Interviewer: The target is a PqqD family protein from Bacillota: MRLKDNLVLRKVAGQFVIVPVGKRVQEIPNTVYISSSAAFLWDYMKENEFTEEILTDKIMEHYTGVTRETVQEDIRQFLDVLRKNRILEKEPGESEPEGGTVRVVIRK

The starting nanobody, numbered sequentially, is: QVQLVESGGGLVRTGGSLRLSCAASGSDFGIRIAKWYRQAPGLQREWIATISFDGSIDYASSVEGRFTGSRENEETVYLYLNNLEPEDTAVYYCEVRLFFVPKSYWGQGTQVTVSS

Structure prediction before any mutation:
């Protein structure tokens, strides 16, 4: 998996926000807020291909008070949200999520 | 340490509206799931809404169409209470599960009182 290009992370009023730039502005209509821990993962994801396993390992290595089972499940959910918001590059044979759904802004 | 605070309760007339908030602080992890519950005197705690990270929101049938949940950001969710009736009088609680952490956090609750 990899992130689409033309996406930057900004900190606005104490919150991390994924900001589309250039050609992405019209493709990605929603503002996506992410947590500090997701911003930590973003720093890796913006420059590397990644898997659920790789991101799980990054969280397990960096944070305490977490369990691998919970981290794995929550990484899957995090990536699913990124995919639904058109933030991930499509895998071969994949389609973009369909438009026309009004989404509640995913904050963080 | 993680702190969870509900607020926004109060006294309101039948047909009135309130906005409850649930704010989590003291963590790098965002809200993965937030659930709203209420408990009227002498009754069991009742689940009323679940707000998921993906933007999906589920409601108990007793409040569907009158109550609306939303996420403000990684740390805060709201519950909008509209068309309130006396039977909505209860202490309202927020239960939060943060990303990556296997346990839940509860607030102290906020009182909602609906008068005739």
């Amino acid at each position: 998996m990899r992130l689409k290009d033309n996406l930057v992370l900004r900190k606005v009023a104490g919150q991390f926000v994924i900001v589309p730039v250039g050609k992405r502005v019209q493709e990605i209509p929603n503002t996506v807020y992410i947590s500090s821990s997701a911003a930590f993962l973003w720093d890796y994801m913006k420059e590397n291909e990644f898997t659920e396993e790789i991101l799980t390992d990054k969280i397990m290595e960096h944070y305490t008070g977490v369990t691998r089972e919970t981290v794995q499940e929550d990484i899957r959910q995090f990536l699913d949200v990124l995919r639904k918001n058109r933030i991930l590059e499509k895998e071969p044979g994949e389609s973009e999520p369909e438009g026309g759904t009004v989404r509640v802004v995913i904050r963080k | 340490q993680v702190q969870l605070v509900e607020s926004g309760g109060g006294l309101v007339r039948t047909g009135g509206s309130l906005r409850l908030s649930c704010a989590a602080s003291g963590s790098d992890f965002g809200i993965r799931i937030a659930k709203w519950y209420r408990q009227a005197p002498g009754l069991q705690r009742e689940w009323i809404a679940t707000i998921s990270f993906d933007g999906s929101i589920d409601y108990a049938s007793s409040v569907e169409g009158r109550f609306t949940g939303s996420r403000e950001n990684e740390e805060t969710v709201y519950l909008y209470l509209n068309n309130l009736e006396p039977e909505d009088t209860a202490v309202y609680y927020c239960e939060v599960r943060l990303f990556f952490v296997p346990k839940s956090y509860w607030g102290q609750g906020t009182q909602v009182t609906v008068s005739s």

Designer: All structures and binding outcomes here are computed, with no measurements behind them.

Interviewer: What does mutating the binder's arginine 32 to leucine do?

Designer: It is predicted to improve binding and becomes the baseline. This CDR1 position gives up its packing and salt bridge with target Asp74 but still rests against target Gln77. A compact nonpolar side chain may suit the spot, though the contacts alone don't explain the gain.

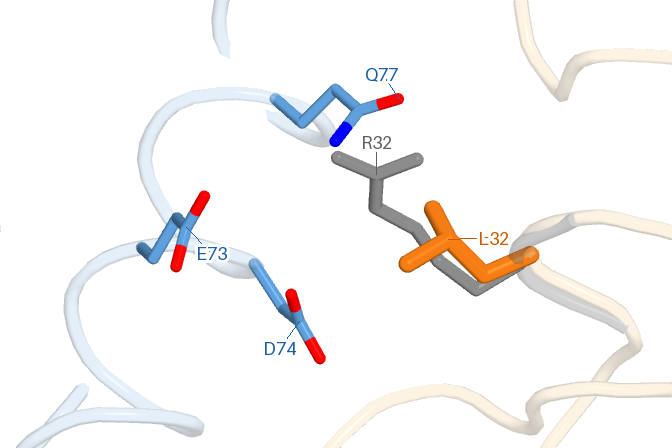
Arginine 32 to leucine near target Glu73, Asp74 and Gln77, with the old side chain gray, the new one orange and target residues blue. Each close-up shows one of several predicted models, with close polar atoms joined by dashes; a bond that most other predictions lack is treated as absent in the text.

Interviewer: How about phenylalanine 29 to tyrosine, phenylalanine 99 to tyrosine and phenylalanine 100 to proline?

Designer: That candidate is strongly disfavored by the calculation and cannot be placed reliably. In the baseline, CDR3's Phe100 lies against target Ile59, Val66, Val71 and Ile75, and its backbone hydrogen-bonds to target Asp74. Proline lacks an aromatic ring and an amide hydrogen, so it is a suspect, but the tyrosines could contribute.

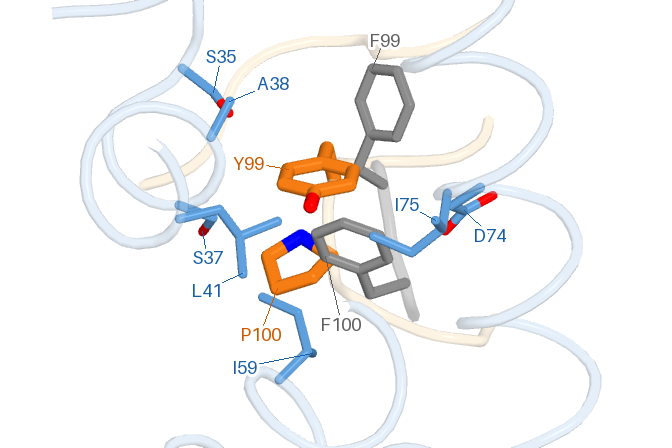
Phenylalanine 100 to proline and phenylalanine 99 to tyrosine, near target Ser37, Ile59 and Asp74.

Interviewer: And aspartate 28 to tyrosine, leucine 32 to aspartate and leucine 98 to phenylalanine?

Designer: Together they are predicted to impair binding severely, leaving no dependable pose. Binder Asp28 normally makes backbone hydrogen bonds with target Ser36 and Ser37, while binder Leu98 only grazes target Asp74. Added bulk, or a new negative charge near that aspartate, could be responsible.

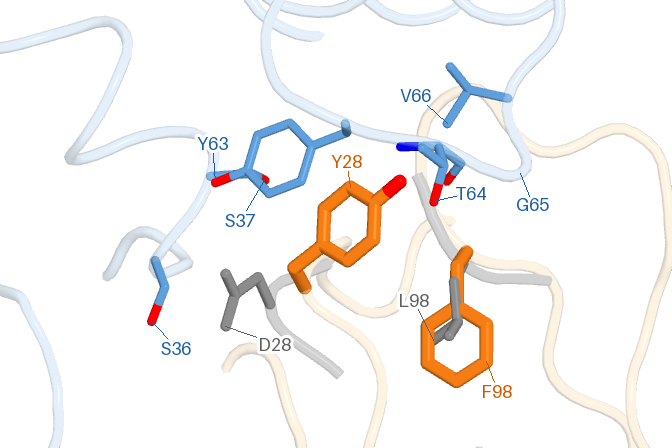
Aspartate 28 to tyrosine and leucine 98 to phenylalanine, laid onto the baseline pose near target Ser36, Ser37 and Tyr63.

Interviewer: What about phenylalanine 100 to valine?

Designer: It is computed to be unfavorable. Valine keeps the backbone hydrogen bond and reaches target Ile59 and Val71, but stops packing against Val66, Asp74 and Ile75. It seems too small for this largely hydrophobic pocket.

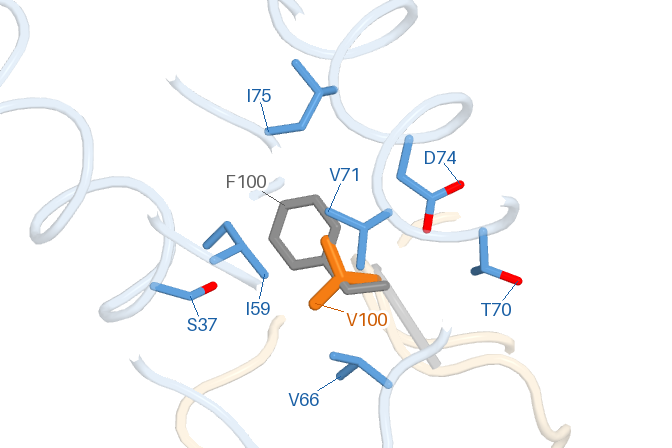
Phenylalanine 100 to valine, among target Ile59, Val66, Val71 and Ile75.

Interviewer: Suppose aspartate 28 to phenylalanine comes with phenylalanine 29 to methionine and aspartate 54 to threonine?

Designer: The calculation strongly disfavors the combination and settles on no trustworthy arrangement. It replaces the CDR1 residues that cover target Ser36, Ser37, Tyr63 and Val66, along with a peripheral CDR2 residue. Their effects can't be separated.

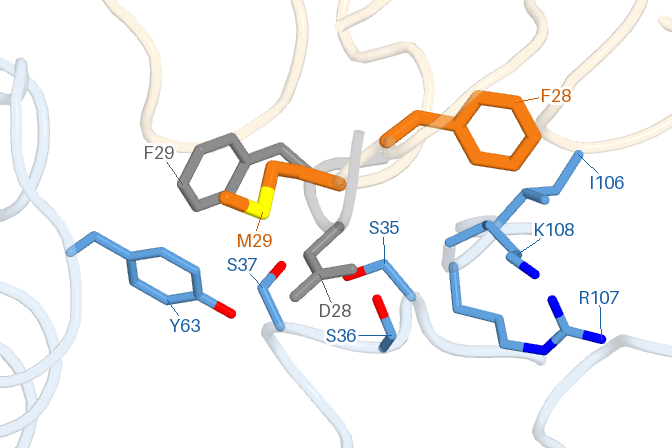
Phenylalanine 29 to methionine and aspartate 28 to phenylalanine, near target Ser36, Ser37 and Tyr63.

Interviewer: And phenylalanine 29 to aspartate alone?

Designer: It is predicted to impair binding greatly, and the pose becomes uncertain. The ring had covered target Ser37, Tyr63 and Val66, a partly nonpolar surface that a short, charged side chain probably fits poorly.

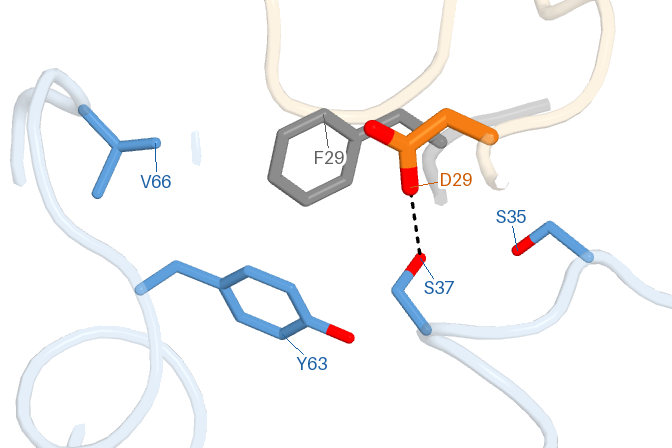
Phenylalanine 29 to aspartate, beside target Ser37, Tyr63 and Val66.

Interviewer: How does aspartate 54 to glutamate fare?

Designer: It is disfavored by the calculation. Aspartate only brushes target Val81 and Lys84, and the longer glutamate just skims target Gln77, Val81 and Arg103. Such faint contacts offer no clear explanation.

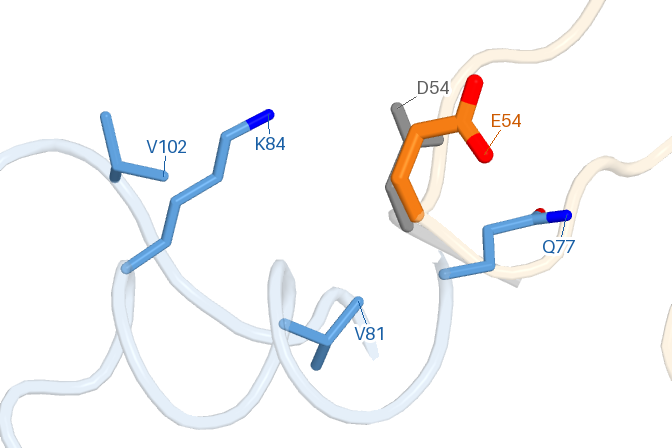
Aspartate 54 to glutamate, near target Gln77, Val81 and Lys84.

Interviewer: What of phenylalanine 29 to tyrosine, leucine 32 to methionine and proline 102 to tyrosine?

Designer: This candidate is computed to be very unfavorable. Binder Met32 adds contact with target Asp74, and binder Tyr102 meets target Thr70. However, binder residues 29 and 100 lose target Val66, and binder Asp28 loses target Tyr63. Those losses may outweigh the gains.

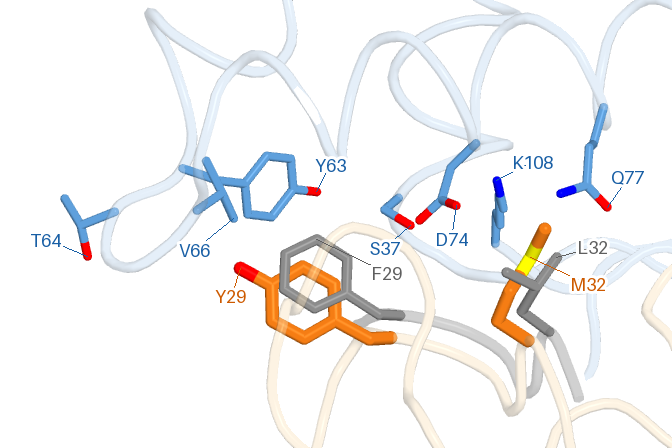
Phenylalanine 29 to tyrosine and leucine 32 to methionine, near target Tyr63, Val66, Asp74 and Gln77.

Interviewer: What about phenylalanine 100 to tryptophan?

Designer: The calculation favors it, so Trp100 joins Leu32 in the baseline. Tryptophan keeps phenylalanine's contacts, extends to target Leu41 and Ser37, and hydrogen-bonds to that serine. Elsewhere, binder Asp54 gains a salt bridge with target Lys84. Taken with valine's result, this suggests a pocket that rewards a large ring, with a polar partner available for the indole nitrogen.

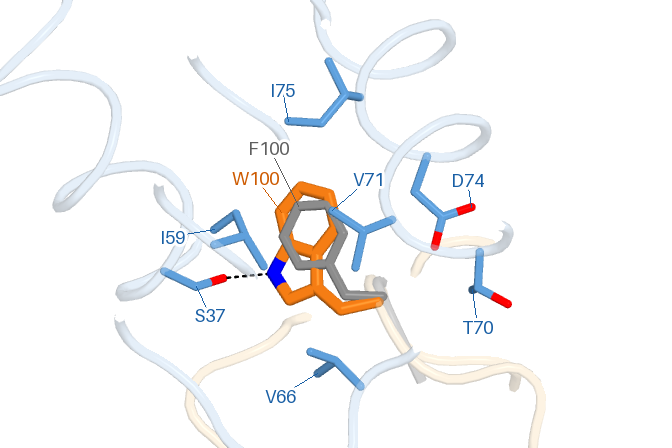
Phenylalanine 100 to tryptophan, among target Ser37, Ile59, Val71 and Ile75.

Interviewer: And valine 101 to phenylalanine?

Designer: That is predicted to impair binding. This CDR3 residue keeps target Val66 and adds Gly65, but binder Phe29 and Trp100 lose their hold on that valine. The ring may displace its neighbors.

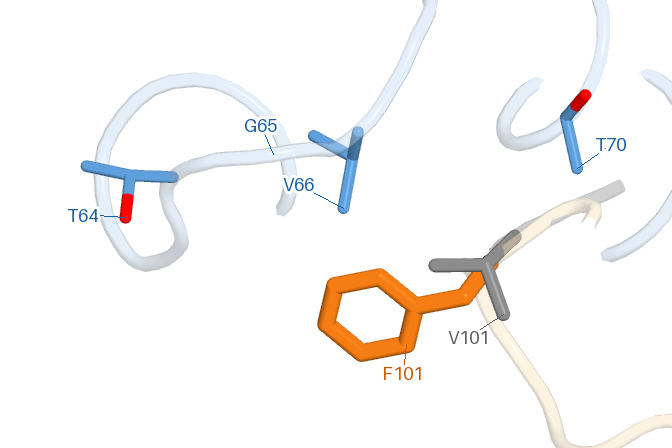
Valine 101 to phenylalanine, beside target Gly65 and Val66.

Interviewer: What happens with isoleucine 33 to asparagine?

Designer: It is computed to be unfavorable. Neither side chain touches the target consistently, yet the binder loses its salt bridge to target Lys84 and a backbone hydrogen bond to target Ser35. The effect looks indirect, perhaps because isoleucine supports CDR1's shape.

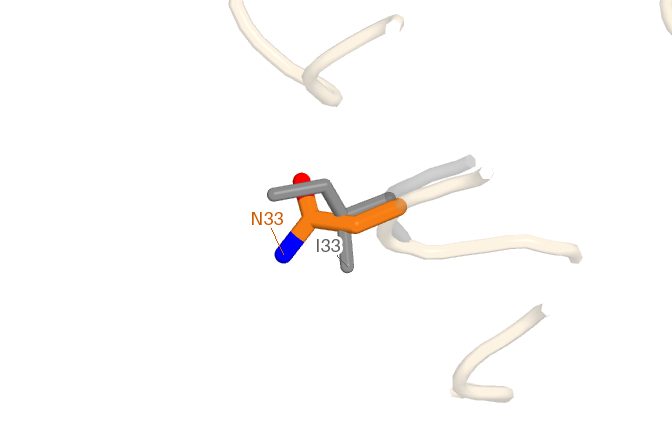
Isoleucine 33 to asparagine, with no target residue close enough to draw.

Interviewer: How about phenylalanine 99 to aspartate?

Designer: It is heavily disfavored by the calculation, with no convincing placement. The ring had leaned on target Asp74, so the mutation plausibly swaps packing for repulsion between like charges.

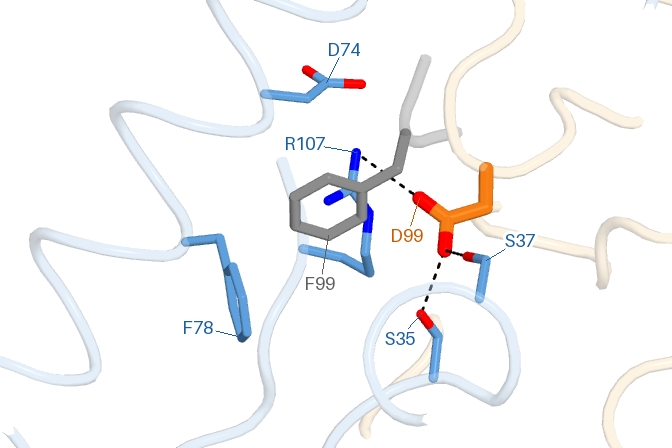
Phenylalanine 99 to aspartate, near target Ser35, Asp74 and Phe78.

Interviewer: And leucine 32 to proline, isoleucine 57 to threonine and tryptophan 100 to phenylalanine?

Designer: They are predicted to impair binding sharply, and no reliable complex emerges. Phenylalanine cannot make tryptophan's hydrogen bond to target Ser37, but earlier baselines hold a pose with it. That suggests a contribution from proline constraining CDR1, or from binder position 57, although it had no lasting target contact.

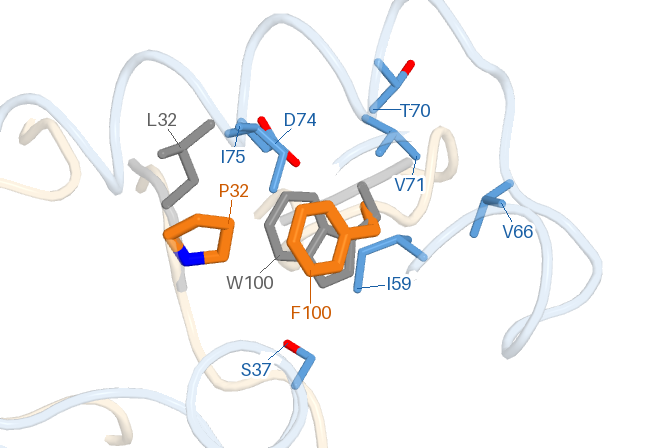
Tryptophan 100 to phenylalanine and leucine 32 to proline, near target Ser37, Ile59 and Asp74.

Interviewer: What does phenylalanine 29 to aspartate do on the Trp100 baseline?

Designer: It is again disfavored, though less heavily. Aspartate now hydrogen-bonds to target Ser37 and Tyr63, but binder positions 29, 100 and 101 all lose target Val66. The new polar bonds apparently don't repay the lost hydrophobic packing.

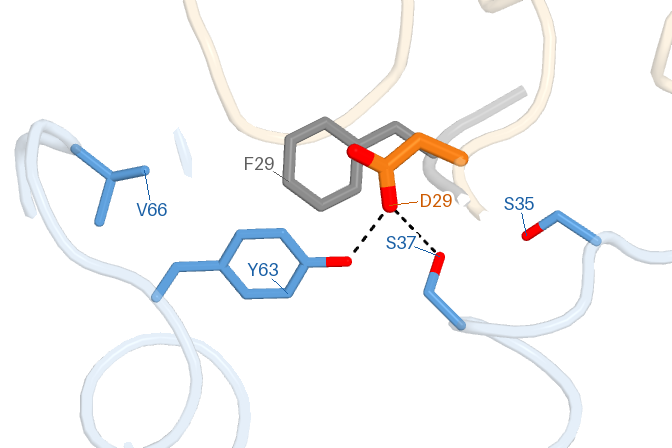
Phenylalanine 29 to aspartate, near target Ser35, Ser37, Tyr63 and Val66.

Interviewer: And valine 101 to serine?

Designer: This mutation is computed to be highly unfavorable. Serine leaves target Val66 and only glances off target Gly65, Thr70 and Asp74. Lost packing may matter, but it hardly explains so large an effect.

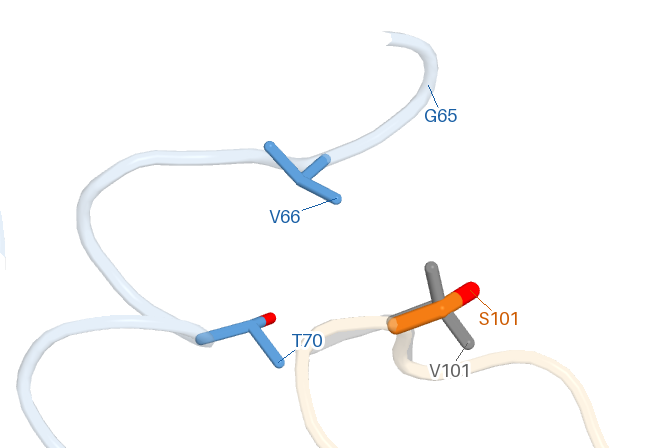
Valine 101 to serine, beside target Gly65, Val66 and Thr70.

Interviewer: What about aspartate 54 to alanine, valine 101 to arginine and proline 102 to glycine?

Designer: This candidate is predicted to improve binding and becomes the baseline. The pose shifts, and binder position 54 trades its salt bridge with target Lys84 for a backbone-to-backbone hydrogen bond with Tyr33, on a target strand. Binder Ser52 gains target Val81 and binder Leu32 gains target Asp74, while binder Asp28 loses its backbone pairing with target Ser36 and Ser37.

The binder's Arg101 and Gly102 scarcely reach the target. Arginine gives up target Val66 just as serine does, so that contact appears dispensable here. Glycine's flexibility might permit the shift, but no single mutation can take the credit.

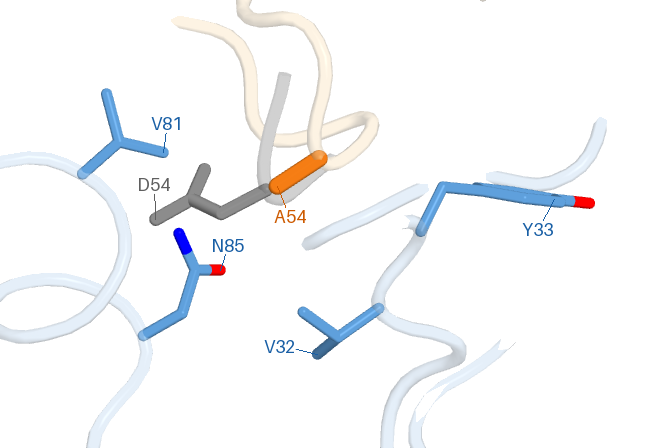
Aspartate 54 to alanine, with the old binder laid onto the new pose, near target Val32, Tyr33 and Val81.

Interviewer: Which design comes out best overall?

Designer: That last candidate, which the calculation strongly favors over the start. It carries Leu32, Ala54, Trp100, Arg101 and Gly102: QVQLVESGGGLVRTGGSLRLSCAASGSDFGILIAKWYRQAPGLQREWIATISFAGSIDYASSVEGRFTGSRENEETVYLYLNNLEPEDTAVYYCEVRLFWRGKSYWGQGTQVTVSS

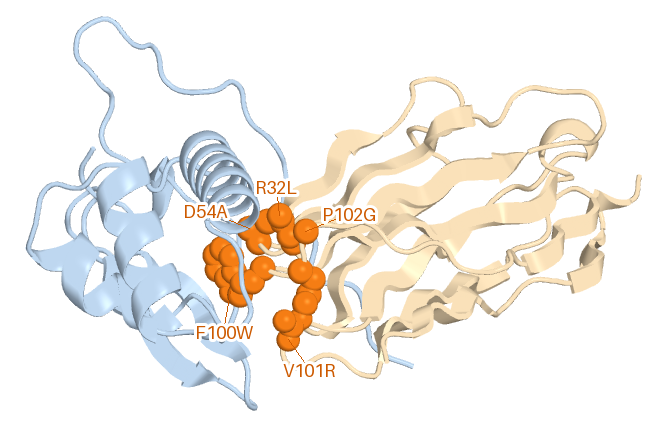
The final complex, with the target pale blue, the binder pale orange and side chains that differ from the start as orange spheres.

Interviewer: So what does this target want from a binder?

Designer: The predictions favor aromatic anchors surrounded by polar contacts. Binder position 100 does best with tryptophan, which sits against target Ile59, Tyr63, Val71 and Ile75 and hydrogen-bonds to target Ser37. Phenylalanine suits binder position 29, against target Ser37 and Tyr63, and position 99, against target Ser35 and Phe78. Leucine is preferred to arginine at 32, while alanine at 54 is supported only alongside Arg101 and Gly102.

Some unmutated positions also carry the modelled interface. Binder Phe53 covers target Ile34, Phe78, Val81 and Leu82, and binder Arg97 forms a salt bridge with target Asp74. In the binder's framework, Arg71 hydrogen-bonds to target Gln15, and Glu74 to target Ser35 and Ser36.

The predictions argue against aspartate at binder positions 29 or 99, a smaller residue at 100, asparagine at 33, glutamate at 54, and serine or phenylalanine at 101.